The binder covers a largely helical surface of a DUF7344 domain-containing protein from Halobacteria. Two stretches of the target, far apart in sequence, form this surface, where nonpolar side chains lie among charged and polar ones. Every structure and binding outcome described here is a computed prediction, and none has been measured in an assay.

Target sequence: MSDDGFRDSGDGNTSESPVPDSITRNQTVTEGLDIVCSLLASPRRRYLLYYLLSLDDAVGELDAAVNAVQAYEAAGNRTDNPPPRESLKIDLHHNHLPRLAETRNCAYDRRRGTIRFTPHPTLEELVEHTRYKELN

Starting binder, a minibinder of 81 residues: SSEIEKFLKEAEKNPKKAKELLDEFIKEQGLEYRSRLPRAVLRRVVKKYAKLANSKGKDDPETKETIENNKDLLKLFLDPN

Predicted structure:
Amino acid sequence: MSDDGFRDSGDGNTSESPVPDSITRNQTVTEGLDIVCSLLASPRRRYLLYYLLSLDDAVGELDAAVNAVQAYEAAGNRTDNPPPRESLKIDLHHNHLPRLAETRNCAYDRRRGTIRFTPHPTLEELVEHTRYKELN
Amino acid sequence: SSEIEKFLKEAEKNPKKAKELLDEFIKEQGLEYRSRLPRAVLRRVVKKYAKLANSKGKDDPETKETIENNKDLLKLFLDPN
């Protein structure tokens, strides 16, 4: 379908990407910059990512993520009325973690509430940059 | 206001010159000496805006949102400290 059409122009074959097999097999999550920017546009999703980056073994839990994001929002937000913890938990569970999983930046086990953080290198590098600027 | 905000405002006024303005901005701000990825994000946003302005017009909602939806992120990446 997509013909890279390039050095090997003319391949109508849908499976014939000229990229190396390891890249294809790894599902090179070469997330376009558009996808990474959309993930980073949400302040709450950035805070979630900061929690995930802090994990020594890349394994986290929903309740710990909620606690961390709540703390980040309290420190960085000037509003006097933070949302209820349960509302934050619902938002992470139904919105932000599924979005990261859909883009293959994490594996989220909804039943166990466990998160394995597997960020694409481009996302990871840009999140480090926002973390430095946002958290000082 | 920040230099990136001033630049984005000028690029919005002149979509046809946005690439030229971007190259000048990158040079003036020394961004070629900074991390490649933030600079690539800036180029992608400006390119997308210029393409949409040309195909759909500056007043189309998608065109107007392209810079606005990314402005805060670009400031995080590119504003000095």

The binder meets the target mainly through its third and fourth helices and its tail. Each candidate carries several binder substitutions and is compared with the incumbent, the best design so far.

## Candidate 1: S2K, P38H, R44K

Binder Ser2, in the first helix, has no steady contact. In the third helix, Pro38 rests against target Leu126 and His129, and Arg44 forms a salt bridge with target Asp34. Under this variant, interaction is predicted to be strongly disfavoured. No reliable pose emerges, and the contacts do not reveal which substitution is responsible.

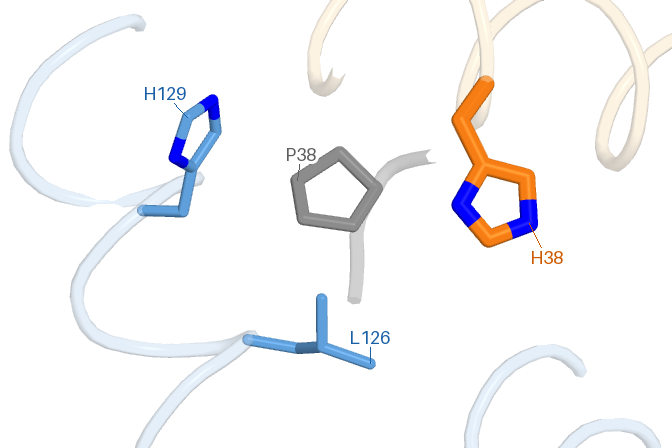
P38H laid onto the starting pose beside target Leu126 and His129, with the old side chain gray, the new one orange and target residues blue. The close-ups each come from a single predicted structure, whose polar contacts are dashed; the description keeps to bonds found in a majority of the models.

## Candidate 2: S35D, R44K, D79S

Binder Ser35, in a loop, grazes target Glu125, Arg44 pairs with target Asp34, and Asp79, in the tail, makes a backbone hydrogen bond to target Lys133. The predicted outcome is an essentially unchanged complex, so the incumbent stays.

Lys44 keeps the salt bridge and lies against target Thr30, Leu33 and Asp34, suggesting that either long cation can serve. Ser79 retains its backbone bond, and Asp35 brushes target His129. Binder Leu76 loses its backbone bond to Lys133.

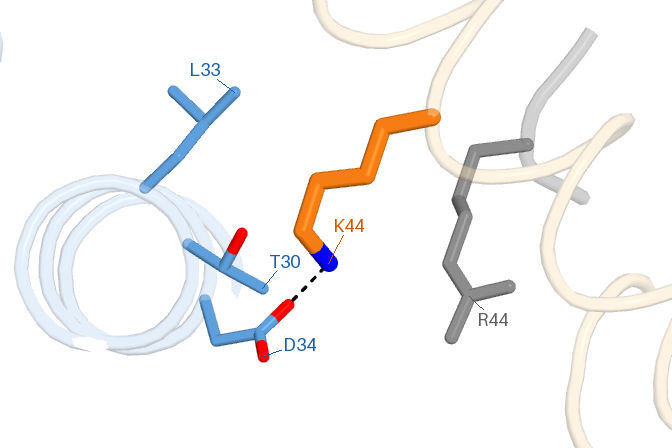
R44K with target Thr30, Leu33 and Asp34.

## Candidate 3: S35E, L37F, F77Q

Binder Ser35 grazes target Glu125. Leu37, in the third helix, contacts target Thr122, Glu125 and Leu126, while Phe77, in the fourth, covers target Leu126, His129 and Thr130. With these substitutions, predicted binding appears greatly diminished, with no dependable pose. Both nonpolar partners of Leu126 change at once: phenylalanine may crowd one site while glutamine covers the other poorly.

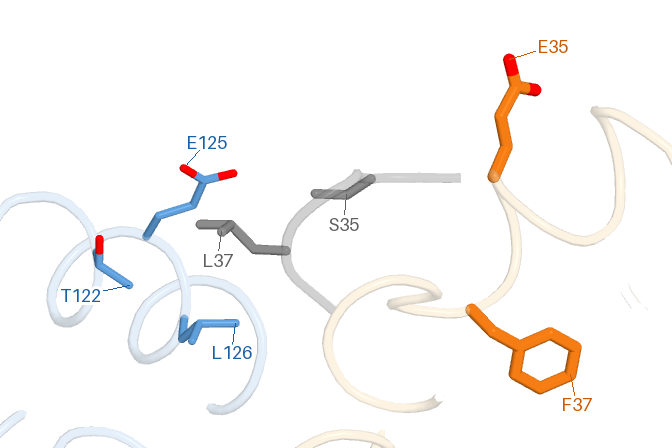
L37F and S35E laid onto the starting pose near target Thr122, Glu125 and Leu126.

## Candidate 4: V41M, L73F, P80Q

Binder Val41, in the third helix, touches target Cys37 and Leu126. Leu73, in the fourth, meets target Cys37 and Leu40, and Pro80, in the tail, skims target Lys133. Relative to the incumbent, the set seems to disfavour complex formation heavily in the model. The binder finds no clear placement. The ring at 73 may fit badly, though the other changes could contribute.

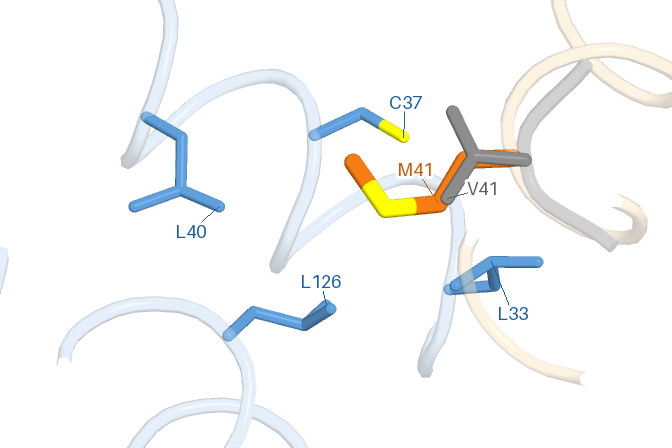
V41M with target Leu33, Cys37, Leu40 and Leu126.

## Candidate 5: P38H, N69Q, D79E

Binder Pro38 lies against target Leu126 and His129, Asn69 in the fourth helix just reaches target Ala41, and Asp79 bonds through the backbone to target Lys133. The modelled effect is a large enhancement of binding, and this candidate becomes the incumbent.

His38 packs against target His129, Gln69 rests on target Ala41 and Pro43, and Glu79 keeps the backbone bond. Binder Val45 gains contact with target Cys37 as Leu73 loses it. Glutamine's extra reach plausibly extends the interface, but no substitution is isolated. P38H also appears in candidate 1, so its companions evidently matter.

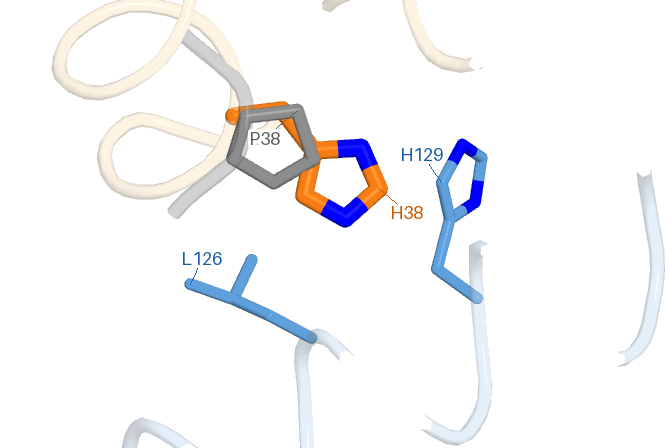
P38H with target Leu126 and His129.

## Candidate 6: A40I, R44Y, F77Y

Binder Ala40, in the third helix, grazes target Leu33. Arg44 contacts Leu33 and pairs with target Asp34, and Phe77 covers target Leu126, His129 and Thr130. Interaction is expected to be sharply disfavoured, and no convincing pose forms. Tyrosine cannot supply the salt bridge at 44, and at 77 it may bury a hydroxyl without a partner.

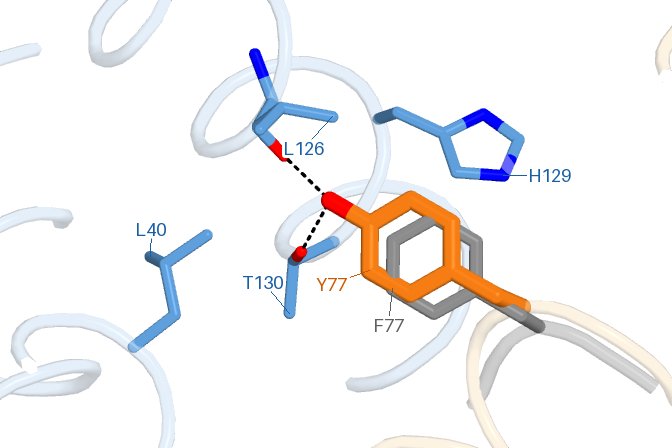
F77Y with target Leu40, Leu126, His129 and Thr130.

## Candidate 7: V41F, R44Q, D60S

Binder Val41 touches target Cys37 and Leu126, Arg44 engages target Leu33 and Asp34, and the loop residue Asp60 has no lasting contact. The computed outcome is a severely destabilized complex with no trustworthy pose. Losing the positive charge opposite Asp34 is a plausible cause, and the result gives no separate verdict on the other substitutions.

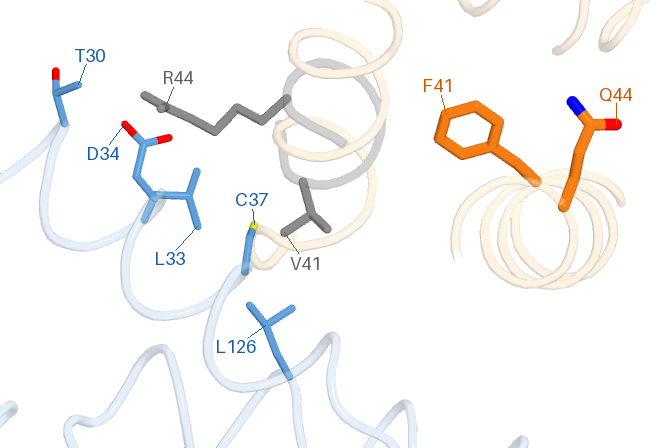
R44Q and V41F laid onto the incumbent's pose near target Thr30, Leu33, Asp34, Cys37 and Leu126.

## Candidate 8: A40I, L73R, L76E

Binder Ala40 grazes target Leu33, and Leu73 now sits on target Leu40 and Ala41. Leu76, in the fourth helix, contacts target Arg46, Thr130, Lys133 and Glu134, with a backbone bond to His129. In the presence of these changes, modelled binding appears much diminished, and the pose is unresolved. Replacing both leucines with charged residues probably sacrifices nonpolar packing and makes it costly to shed water.

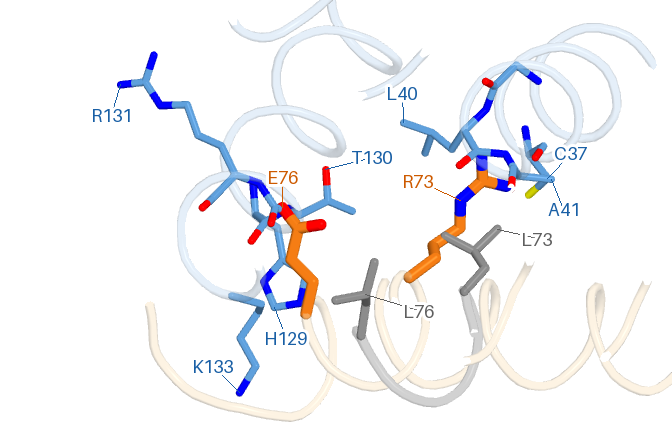
L76E and L73R laid onto the incumbent's pose amid target Cys37, Leu40, Ala41, His129, Thr130 and Lys133.

## Candidate 9: L37T, L73Y, F77K

Binder Leu37 contacts target Thr122, Glu125 and Leu126, Leu73 meets target Leu40 and Ala41, and Phe77 covers target Leu126, His129 and Thr130. Against the incumbent, predicted complex formation seems strongly disfavoured, without a settled pose. Each replacement adds a polar group, which likely suits the target's leucines poorly.

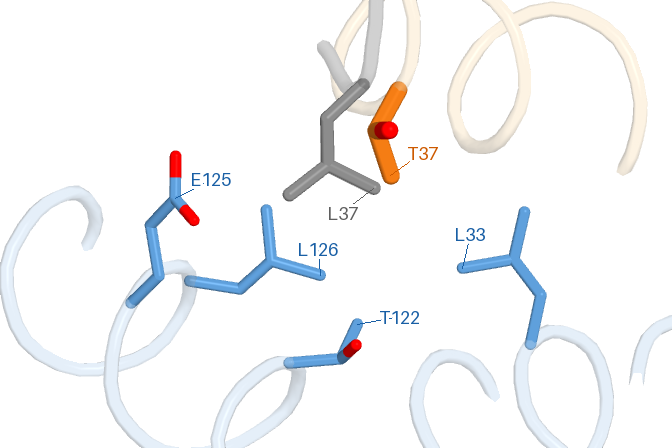
L37T laid onto the incumbent's pose near target Leu33, Thr122, Glu125 and Leu126.

## Candidate 10: L37V, L76M, F77K

Binder Leu37 and Phe77 share target Leu126, while Leu76 lies among target Arg46, Thr130, Lys133 and Glu134. As modelled, the substitutions appear to impair binding severely, leaving no reliable pose. Valine and methionine remain nonpolar, so the charged lysine is the likeliest culprit, although valine's shorter reach may also count.

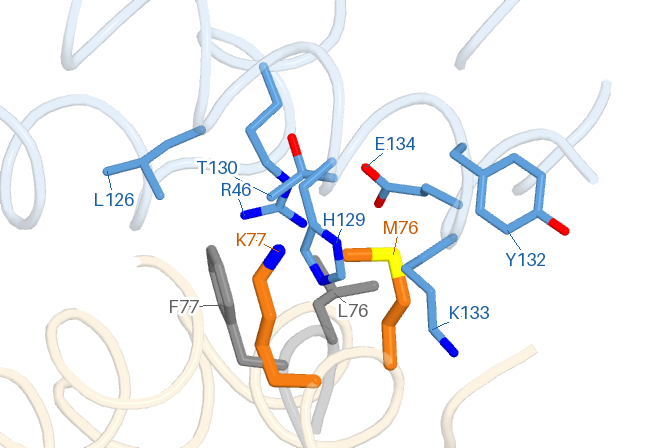
L76M and F77K laid onto the incumbent's pose near target Arg46, Leu126, His129, Thr130, Lys133 and Glu134.

## Candidate 11: H38Y, Q69A, F77I

Binder His38 and Phe77 both touch target His129, with Phe77 also covering Leu126 and Thr130. Binder Gln69 rests on target Ala41 and Pro43. Under this variant, predicted interaction is heavily disfavoured, and placement is uncertain. Alanine probably falls short of Pro43, and isoleucine, though nonpolar, lacks phenylalanine's flat face.

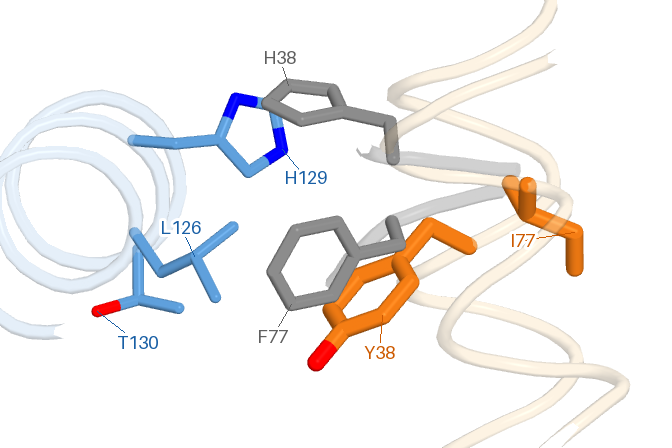
F77I and H38Y laid onto the incumbent's pose beside target Leu126, His129 and Thr130.

## Candidate 12: R44Y, Q69P, L76N

Binder Arg44 pairs with target Asp34, Gln69 meets target Ala41 and Pro43, and Leu76 packs around target Thr130 and Lys133. The predicted outcome is a greatly destabilized complex, lacking a credible pose. Any of the changes could be responsible: tyrosine removes the charge, proline may distort the fourth helix, and asparagine offers less nonpolar surface.

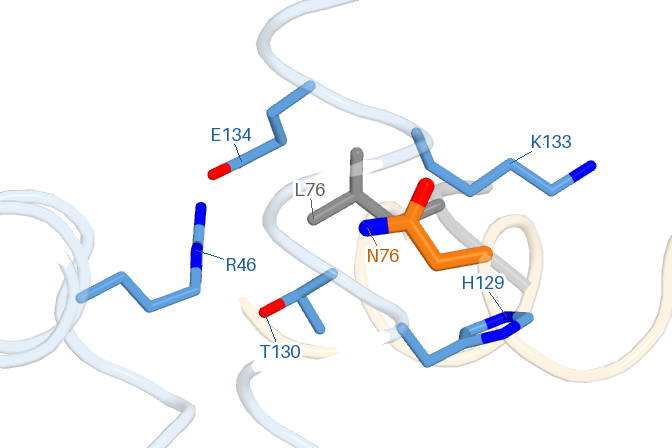
L76N with target Arg46, His129, Thr130, Lys133 and Glu134.

## Candidate 13: V41Q, V45I, L73E

Binder Val41 and Val45, a helical turn apart, both touch target Cys37, and Val41 also reaches Leu126. Binder Leu73 sits on target Leu40 and Ala41. With this set, computed binding appears far weaker, and no firm pose results. An amide and a carboxylate probably find few polar partners on this hydrophobic patch.

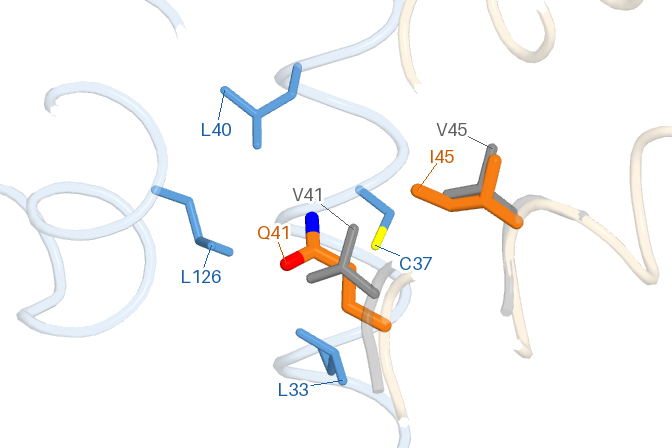
V41Q and V45I laid onto the incumbent's pose near target Leu33, Cys37, Leu40 and Leu126.

## Candidate 14: A40R, L73Y, N81K

Binder Ala40 skims target Leu33, Leu73 contacts target Leu40 and Ala41, and the terminal Asn81 hydrogen-bonds to target Lys133. Relative to the incumbent, the model strongly disfavours complex formation and yields no dependable pose. Arginine and tyrosine may be too bulky for their sites, and the new lysine could repel Lys133.

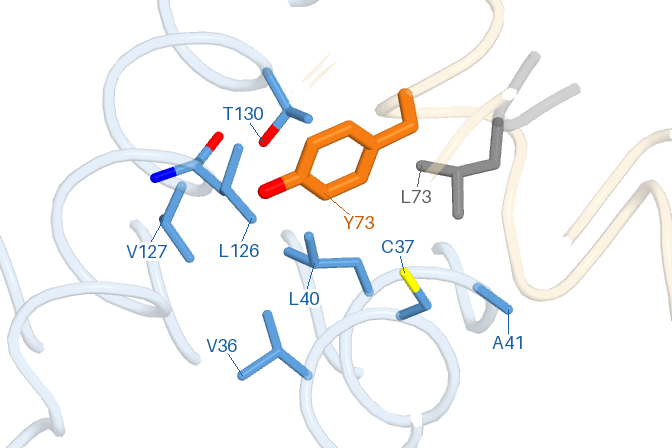
L73Y laid onto the incumbent's pose among target Val36, Cys37, Leu40, Ala41, Leu126, Val127 and Thr130.

## Candidate 15: V41F, L42V, V45A

All three positions lie in the binder's third helix. Val41 touches target Cys37 and Leu126, Leu42 has no steady contact, and Val45 meets Cys37. The modelled combination appears to enhance binding, and it becomes the incumbent.

Phe41 spans target Leu33, Val36, Cys37 and Leu126, while Ala45 only brushes Cys37 and Val42 stays clear of the target. Binder Ser35 and His38 gain hydrogen bonds to target Glu125, against which His38 also packs. Binder Gln69 loses target Ala41, and Leu76 loses target Arg46.

The ring probably fills a hydrophobic hollow that valine only partly occupies, perhaps with room made by the smaller Ala45. V41F also appears in candidate 7, so any benefit seems to depend on context.

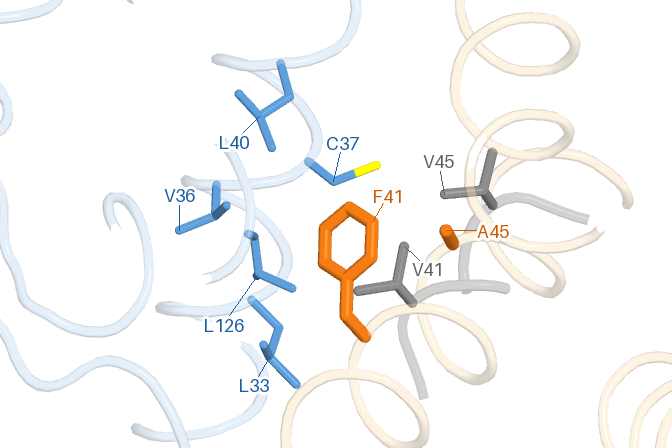
V41F and V45A with target Leu33, Val36, Cys37, Leu40 and Leu126.

## Candidate 16: F41V, N70M, L76N

Binder Phe41 spans target Leu33, Val36, Cys37 and Leu126. Asn70, in the fourth helix, grazes target Cys37 and Ala41, and Leu76 contacts target Thr130 and Lys133, with a backbone bond to His129. Interaction is predicted to be strongly disfavoured, with no clear pose. Valine serves at 41 in earlier incumbents, but beside Ala45 it may leave a gap. L76N, shared with candidate 12, is another suspect.

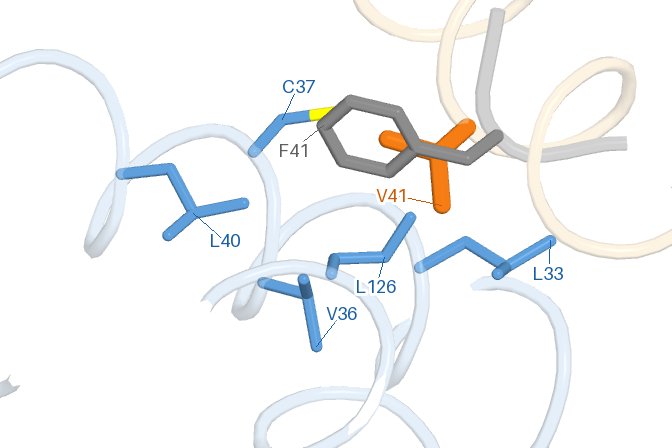
F41V with target Leu33, Val36, Cys37, Leu40 and Leu126.

## Candidate 17: R34N, F77L, P80V

Binder Arg34, in a loop, has no steady contact. Phe77 covers target Leu126, His129 and Thr130, and Pro80 makes a backbone hydrogen bond to target Lys133. The computed outcome is a badly destabilized complex whose pose is undefined. Leucine may not reproduce the ring's fit, and losing proline could loosen the tail.

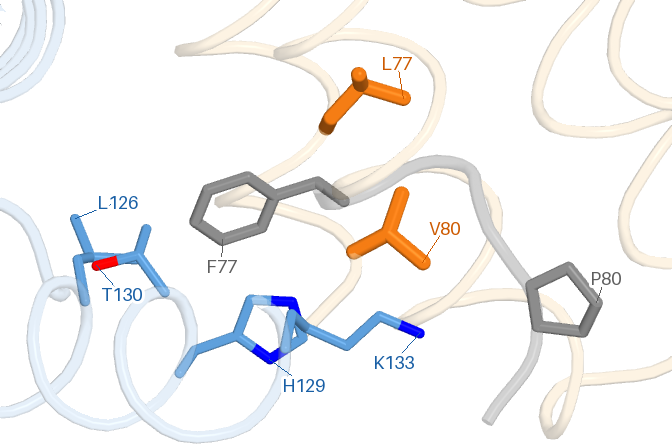
F77L and P80V laid onto the incumbent's pose near target Leu126, His129, Thr130 and Lys133.

## What the predictions favour

The best design is candidate 15, which carries P38H, N69Q and D79E together with V41F, L42V and V45A. Its predicted binding is far better than that of the starting binder, and its interface is modelled with confidence.

Final binder: SSEIEKFLKEAEKNPKKAKELLDEFIKEQGLEYRSRLHRAFVRRAVKKYAKLANSKGKDDPETKETIEQNKDLLKLFLEPN

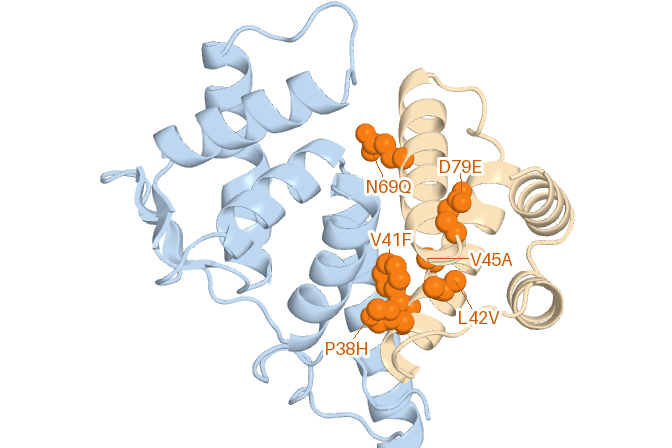
The whole final complex, with the target pale blue, the binder pale orange and side chains that differ from the start as orange spheres.

The predictions favour a fitted hydrophobic centre. Binder Leu37, Phe41 and Phe77 converge on target Leu126, with Phe41 also reaching Leu33, Val36 and Cys37, accompanied by a small residue at binder position 45. Binder Leu73 covers target Leu40 and Ala41, and Leu76 lies against target Thr130 and Lys133.

Around this centre, they favour matched polar groups. Binder position 44 suits arginine or lysine, opposite target Asp34. Binder Ser35 and His38 hydrogen-bond to target Glu125, Lys48 touches target Cys37 and bonds to Ser38, and Gln69 reaches target Pro43. The tail holds target Lys133 through backbone bonds at binder positions 79 and 80, and position 79 keeps its bond as aspartate, serine or glutamate.

Because substitutions always come in groups, the cautions about single positions are inferences. The predictions argue against charged or polar residues in the hydrophobic centre, aromatic rings at binder position 73, and loss of the positive charge at 44. Every candidate that replaces Leu37, Leu73, Leu76 or Phe77 fares far worse in the model, even when the replacement is nonpolar, which suggests that this surface selects for shape as well as hydrophobicity.